# Reshaping a minibinder for a C40 family peptidase

The target is a C40 family peptidase from Priestia megaterium.

Target sequence: MDGIVGPATLNALNNASTSTTGSSTVNSSTQETASDIVAYSKKFIGVPYVLGGTSPSGFDCSGFIYYVFKNGGGVTVPRTVATLYQSGKSTSTPNVGDIVFFDITGGPSHAGIYIGNGQFIHAGSSTGVTIASLSNSYWALRYLGSKSVL

Starting binder sequence: QTALERLREKFKKLKKIYKKDSKAFRKLLRSFYNDAKEVLKNGDDDDLLEGFFDFIVAMFEDLIDAEDLDGDDKKLMRRYVEQLKKIFKRKR

Predicted complex (target, then binder):
Amino acid sequence: MDGIVGPATLNALNNASTSTTGSSTVNSSTQETASDIVAYSKKFIGVPYVLGGTSPSGFDCSGFIYYVFKNGGGVTVPRTVATLYQSGKSTSTPNVGDIVFFDITGGPSHAGIYIGNGQFIHAGSSTGVTIASLSNSYWALRYLGSKSVL
Amino acid sequence: QTALERLREKFKKLKKIYKKDSKAFRKLLRSFYNDAKEVLKNGDDDDLLEGFFDFIVAMFEDLIDAEDLDGDDKKLMRRYVEQLKKIFKRKR
Repeated sequence: MDGIVGPATLNALNNASTSTTGSSTVNSSTQETASDIVAYSKKFIGVPYVLGGTSPSGFDCSGFIYYVFKNGGGVTVPRTVATLYQSGKSTSTPNVGDIVFFDITGGPSHAGIYIGNGQFIHAGSSTGVTIASLSNSYWALRYLGSKSVL
Repeated sequence: QTALERLREKFKKLKKIYKKDSKAFRKLLRSFYNDAKEVLKNGDDDDLLEGFFDFIVAMFEDLIDAEDLDGDDKKLMRRYVEQLKKIFKRKR
């Protein structure tokens, strides 16, 4: 019954969809898109934060998400943190490829892409594109939840 | 903090006036930048300073992404953020 994720031949299924299944969480093409987005996003680790940036020469936080979803997943998402937050569908725990949201200024004001294992990738204002942990105390205190835009 | 309150008030005004008067917008934006710069230069607590930097940059990001600004205004805002980053990095 928990065949939601098939470990075996998992790469082909990455995705347990397989099992067409009763309590399925995601279908296989959504998982493949999320996996492609995450793999693509990691190519930009170290790219500096640039206000208003939407290209590999520099990103702001939502510009990074916009670029990566479009060019790594073929999916156009809203450009700003606020519109991403409004348009996404809440998930009770983050799935790979979900957007994780944070409150820095008194509302959804920062975001990243969940990559599994309690980690997310984002264009941080002081770090540029980097991987961070949801269990880090700074991010945990500001965490607003996760949403799917796929 | 009084400085944070001034920054929030100027931020709210910036969001209201950009469509009405681009000259007033740029003037207020410079005032906002100068307040942010003063806080970063004079701050002594490293943990507080990092949180304040993230706060300032998040406000700039909200303003540039939520506003339909022309390219010169976007370049100006980007230049301000880069200068604030240099000031912040020198304190660390």

All structures and binding effects described here are predicted by computation, not measured in a laboratory.

## Round 1: Glu82Pro

Glu82, in the binder's fourth helix, only grazes the target's Tyr49 and Val50. Is the Glu82Pro variant predicted to bind less well than the starting design?

Yes, far less well, and the model cannot place it reliably on the target. Proline lacks the backbone hydrogen that a helix needs, so it probably distorts a helix that carries several interface residues.

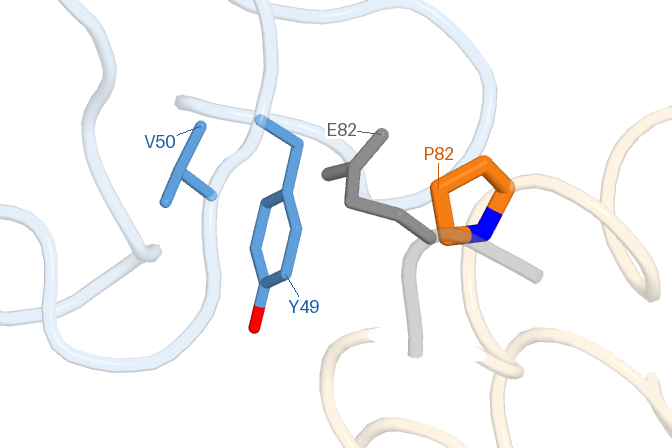
Glu82Pro near the target's Tyr49 and Val50, with the old side chain in gray, the new one in orange and target residues in blue. These views use one predicted model apiece and draw its polar contacts as dashes; only those that persist from model to model count as bonds in the text.

## Round 2: Arg8Phe and Glu61Gln

In the binder's first helix, Arg8 hydrogen-bonds to the backbone of target Thr105. In its third, Glu61 hydrogen-bonds to target Tyr49 and the Cys61 backbone, but lies against the like-charged Asp60. Is the variant with both swaps predicted to be worse at binding than the current lead, still the starting design?

No, it is roughly equivalent, and the lead stands. Gln61 keeps the Tyr49 bond and touches Leu51 and Asp60, while Phe8 merely brushes Thr105 and binder Asp54 loses its bond to target Tyr138. Relief from repulsion may offset the lost bonds.

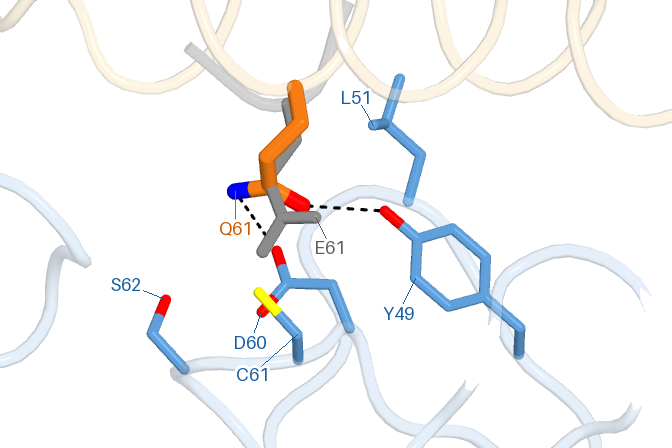
Glu61Gln with the target's Tyr49, Leu51, Asp60, Cys61 and Ser62.

## Round 3: Val57Gln

Val57, in the binder's third helix, rests against the target's Tyr49 and Ser125. Does Val57Gln give better predicted affinity than the current lead has?

No, much poorer affinity, with no trustworthy model of the complex. The lead stays. This spot likely suits a compact, nonpolar side chain, and glutamine is both longer and polar.

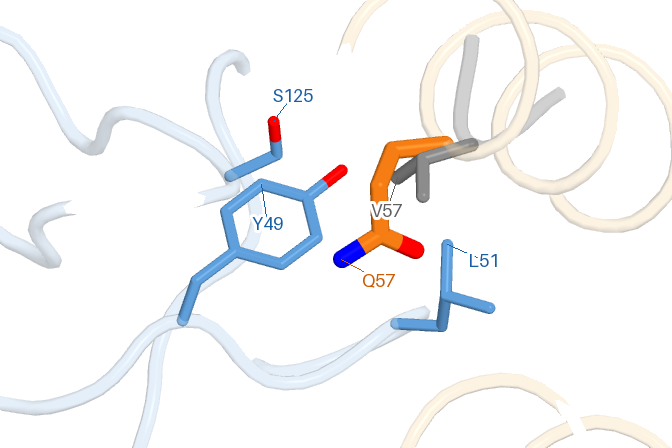
Val57Gln with the target's Tyr49, Leu51 and Ser125.

## Round 4: Ala58Met

The binder's neighboring Ala58 sits against target Ile104. Should I expect Ala58Met to boost binding?

No, expect a steep decline, so the swap is dropped. Again the model finds no convincing arrangement for the pair. Methionine could suit isoleucine chemically, but the helix probably lies too close here to leave room for it.

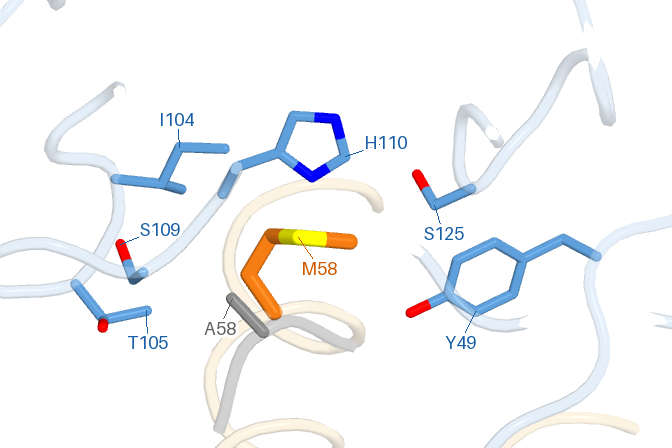
Ala58Met with target residues including Ile104, Thr105, Ser109 and His110.

## Round 5: Phe55Asp

Phe55, also in the binder's third helix, leans on target Thr105. Does Phe55Asp sacrifice predicted binding strength?

No, strength improves greatly, and this variant becomes the current lead. Asp55 touches target Ile104 and hydrogen-bonds to Tyr138. Binder Asp54 trades its own Tyr138 bond for bonds to Ser126, and binder Phe11 now meets Thr105, though Arg78 leaves target Val50. A short hydrogen-bond acceptor seems to fit here better than a bulky ring, perhaps letting its neighbors settle too.

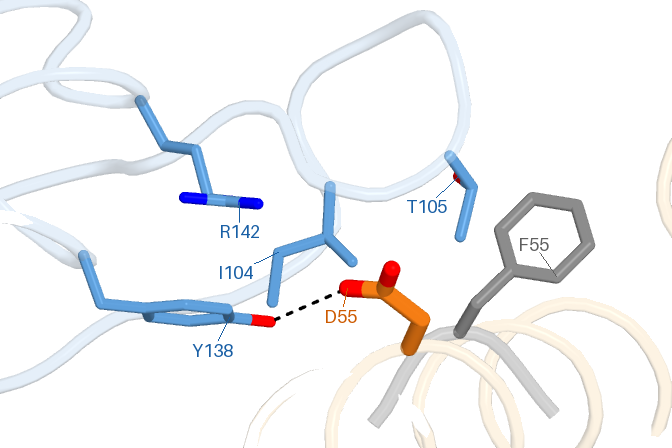
Phe55Asp with the target's Ile104, Thr105, Tyr138 and Arg142.

## Round 6: Phe32Ile and Glu61Asn

Phe32, in the binder's second helix, has no lasting target contact. Binder Glu61 bonds to target Tyr49 and the Cys61 backbone, touches Leu51 and remains close to Asp60. With both swaps, is the variant predicted to bind less well than the current lead?

Yes, less well, and neither is kept. Asn61 hydrogen-bonds to Tyr49 and Asp60 but loses Cys61, while Ile32 stays off the target. Binder Asp62 gains contact with Thr105, as Phe11 leaves that residue and Val81 leaves Leu51. Asparagine may be too short, or losing Phe32 may unsettle the fold; the pairing hides which.

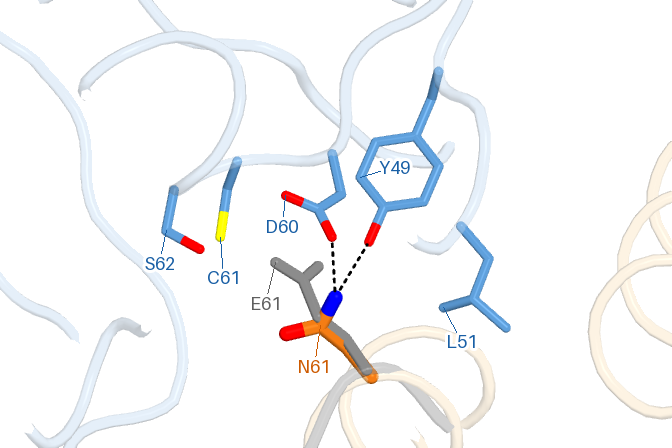
Glu61Asn with the target's Tyr49, Leu51, Asp60, Cys61 and Ser62.

## Round 7: Glu61Lys

Binder Glu61 still holds target Tyr49 and Cys61 while facing the negative charge of Asp60. Is the Glu61Lys variant predicted to be worse at binding than the current lead?

No, it is better, and it takes over as lead. Lys61 forms a salt bridge with target Asp60, hydrogen-bonds to Ser62 and lies along Leu51, while binder Asp62 picks up Thr105. Turning repulsion into attraction, which neither glutamine nor asparagine can do by charge, probably outweighs the lost bonds and the nearby positive charge of target Arg79.

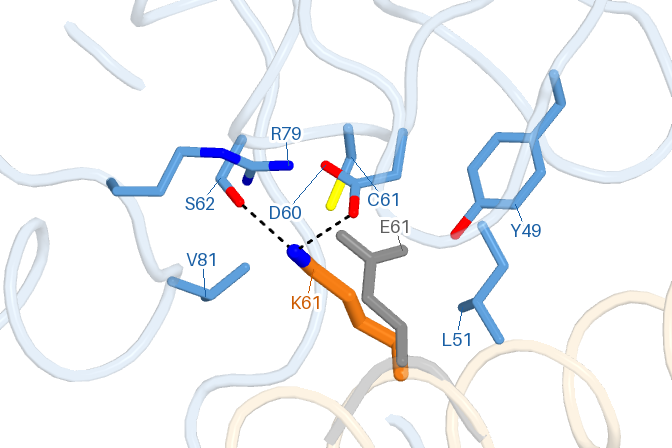
Glu61Lys with target residues including Leu51, Asp60, Ser62 and Arg79.

## Round 8: Asp54Tyr

Asp54, in the binder's third helix, hydrogen-bonds to target Ser125 and Ser126 and touches Tyr138. Does Asp54Tyr give better predicted affinity than the current lead has?

No, about equal affinity, so Asp54 stays. Tyr54 keeps a bond to Ser126 and lies against Tyr138 and Trp139. The added aromatic contact may simply repay the hydrogen bonding it gives up.

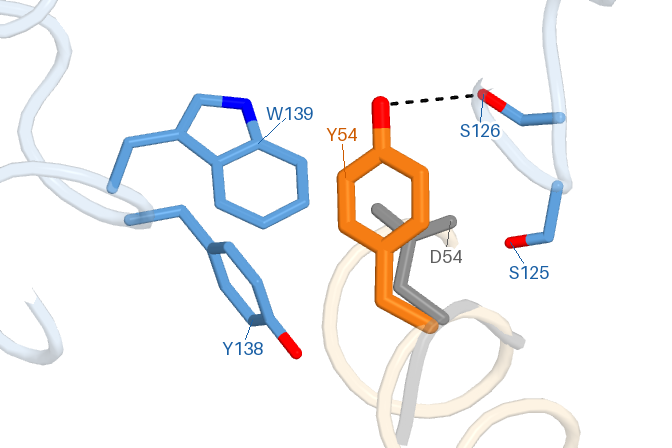
Asp54Tyr with the target's Ser125, Ser126, Tyr138 and Trp139.

## Round 9: Met59Ile

Met59, on the same binder helix, only skims target Thr105. Should I expect Met59Ile to boost binding?

No, expect a large decline, and the lead is unchanged. Ile59 skims Thr105 in the same way, so the contacts do not explain the drop. A branched side chain may fit less well within the binder itself.

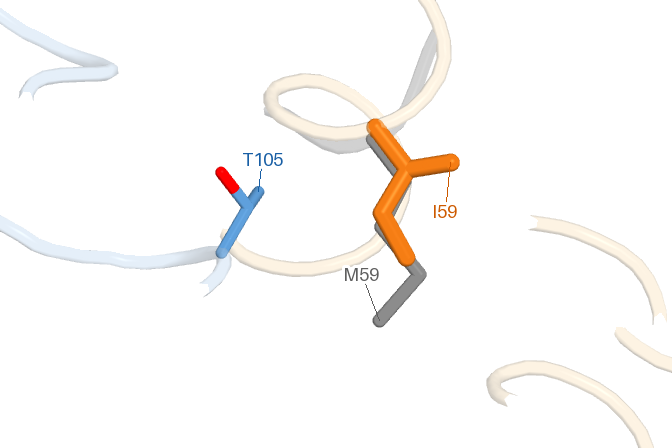
Met59Ile beside the target's Thr105.

## Round 10: Asp65Tyr

Asp65, late in the binder's third helix, touches target Thr80 and sits near the like-charged Asp60. Does Asp65Tyr sacrifice predicted binding strength?

Yes, a great deal of it, and the swap is set aside. Tyr65 keeps Thr80 and hydrogen-bonds to target Asp60 and Arg79. However, binder Lys61 loses its salt bridge and its Ser62 bond, turning to the backbone of target Ser109, and binder Phe60 leaves Leu51. The ring seems to displace a more valuable interaction than any it adds.

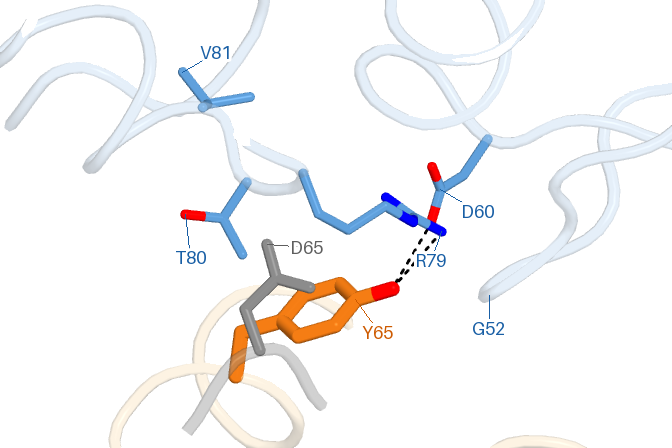
Asp65Tyr with target residues including Asp60, Arg79 and Thr80.

## Round 11: Phe11Trp

Phe11, in the binder's first helix, rests on target Thr105. Is the Phe11Trp variant predicted to bind less well than the current lead?

Yes, less well, so Phe11 remains. Trp11 still meets Thr105, and binder Arg8 and Lys89 gain bonds to the target backbone at Ile104 and Ser126, but binder Val81 loses Leu51. The larger ring may shift the binder, though the contacts offer no clear explanation.

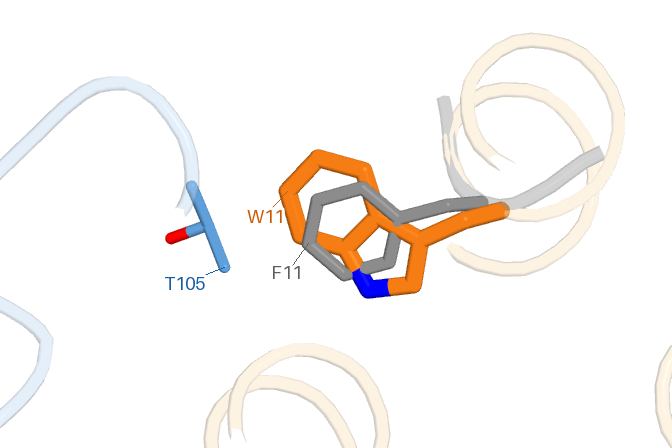
Phe11Trp beside the target's Thr105.

## Round 12: Ala58Val and Arg78Tyr

Binder Ala58 touches target Ile104, while Arg78, in the fourth helix, lies against target Leu51 and hydrogen-bonds to its backbone. Is the variant with both swaps predicted to be worse at binding than the current lead?

Yes, far worse, and both are discarded. Val58 reaches Ile104, Thr105 and Ser109, and Tyr78 touches Leu51 without the bond. Among other shifts, binder Asp54 loses its Ser125 bond and Tyr138 contact, and Phe60 leaves Leu51. Crowding at position 58 would agree with the methionine result, but either swap could be responsible.

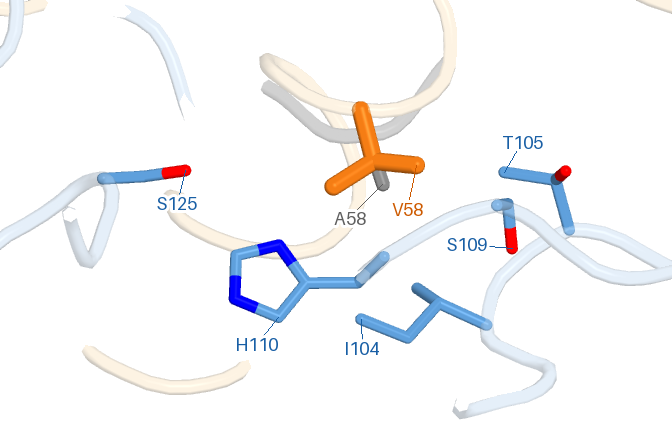
Ala58Val with target residues including Ile104, Thr105 and Ser109.

## Round 13: Gly51Asn and Ile64Tyr

In the binder's third helix, Gly51 is only just in reach of target Tyr138, and Ile64 sits against target Leu51. Do the two swaps give better predicted affinity than the current lead has?

Yes, better affinity, and both enter the new lead. Asn51 rests against Tyr138, and Tyr64 covers target Gly52 as well as Leu51. Binder Met59 gains contact with Thr105 as Asp62 loosens there, Asp54 loses its Ser125 bond, and Phe60 leaves Leu51. Broader coverage at both ends of the helix may explain the gain, but neither swap can claim it alone.

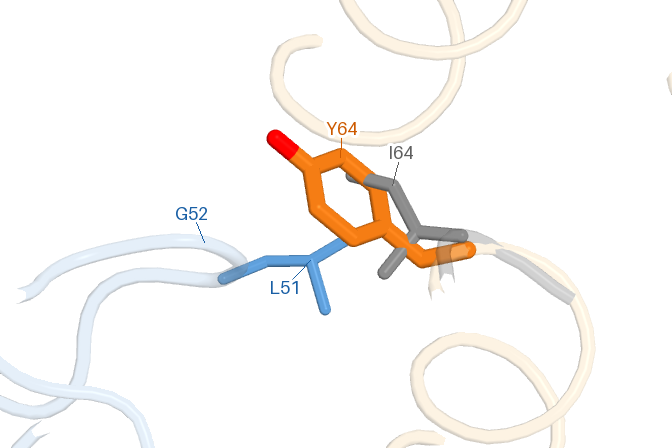
Ile64Tyr with the target's Leu51 and Gly52.

## Round 14: Ile17Val and Val39Ala

Ile17 and Val39, in the binder's first and second helices, make no persistent contact with the target. Should I expect Ile17Val with Val39Ala to boost binding?

No, expect essentially no change, and the lead holds. Both smaller residues remain off the interface, which is probably why they matter little. Binder Asp55 adds contact with target Tyr138, while Glu50 loses a bond to Ser126.

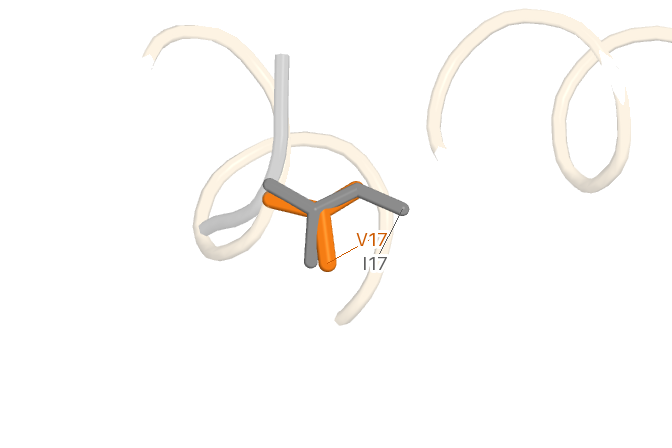
Ile17Val, with no target residue near enough to be drawn.

## Round 15: Lys75Arg and Lys85Gln

In the binder's fourth helix, Lys75 has no regular target partner, and Lys85 hydrogen-bonds to the backbone of target Tyr49. Does making both swaps sacrifice predicted binding strength?

No, strength is about preserved, and the lead stays as it is. Arg75 also stays clear of the target, and Gln85 makes the same backbone bond, which suggests that this contact needs a donor more than a charge.

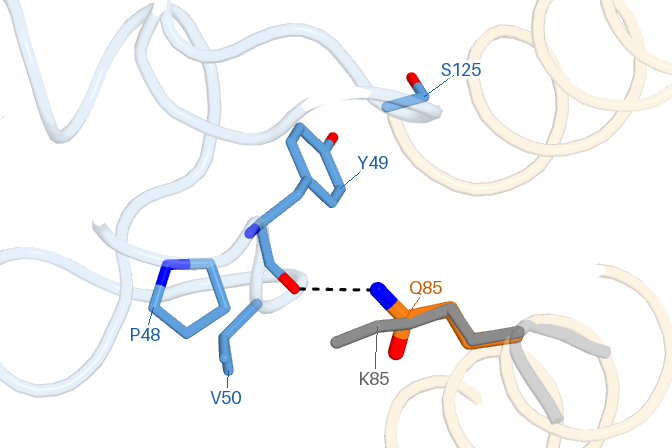
Lys85Gln with the target's Pro48, Tyr49, Val50 and Ser125.

## Which design comes out best?

The round 13 lead, carrying Gly51Asn, Phe55Asp, Glu61Lys and Ile64Tyr, is the best overall. It is predicted to bind far better than the start, with a confidently modelled interface.

Final binder sequence: QTALERLREKFKKLKKIYKKDSKAFRKLLRSFYNDAKEVLKNGDDDDLLENFFDDIVAMFKDLYDAEDLDGDDKKLMRRYVEQLKKIFKRKR

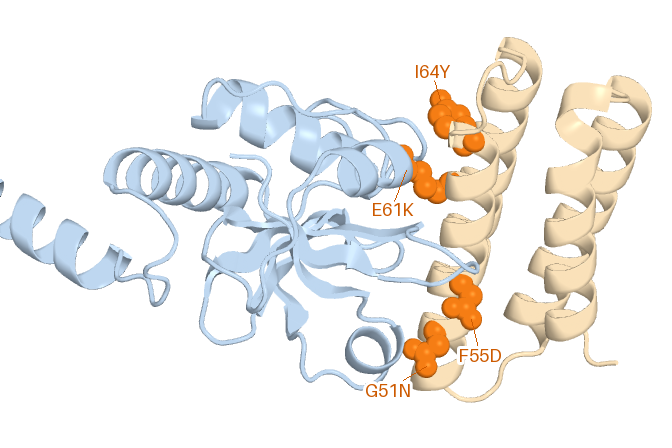
The final complex, with the target in pale blue, the binder in pale orange and side chains that differ from the start as orange spheres.

## What does this target want from a binder?

The predictions favor an interface carried by the binder's third helix. They favor a short acceptor at position 55 for target Tyr138, and a long, positive side chain at 61 for target Asp60. Between them, compact nonpolar residues suit 57, against Tyr49 and Ser125, and 58, against Ile104. Position 54 accepts aspartate or tyrosine, both bonding to Ser126. Asn51 and Tyr64 help as a pair, covering target Tyr138 and the Leu51 loop.

The fourth helix adds support, with Arg78 and Val81 against target Leu51 and a hydrogen-bond donor at 85 for the Tyr49 backbone. In the first helix, phenylalanine is favored over tryptophan at 11, beside target Thr105.

The predictions argue against proline at 82, glutamine at 57, added bulk at 58, isoleucine at 59 and a tyrosine at 65 that disrupts the Lys61 salt bridge. Extra contacts appear worthwhile only when the important existing ones survive.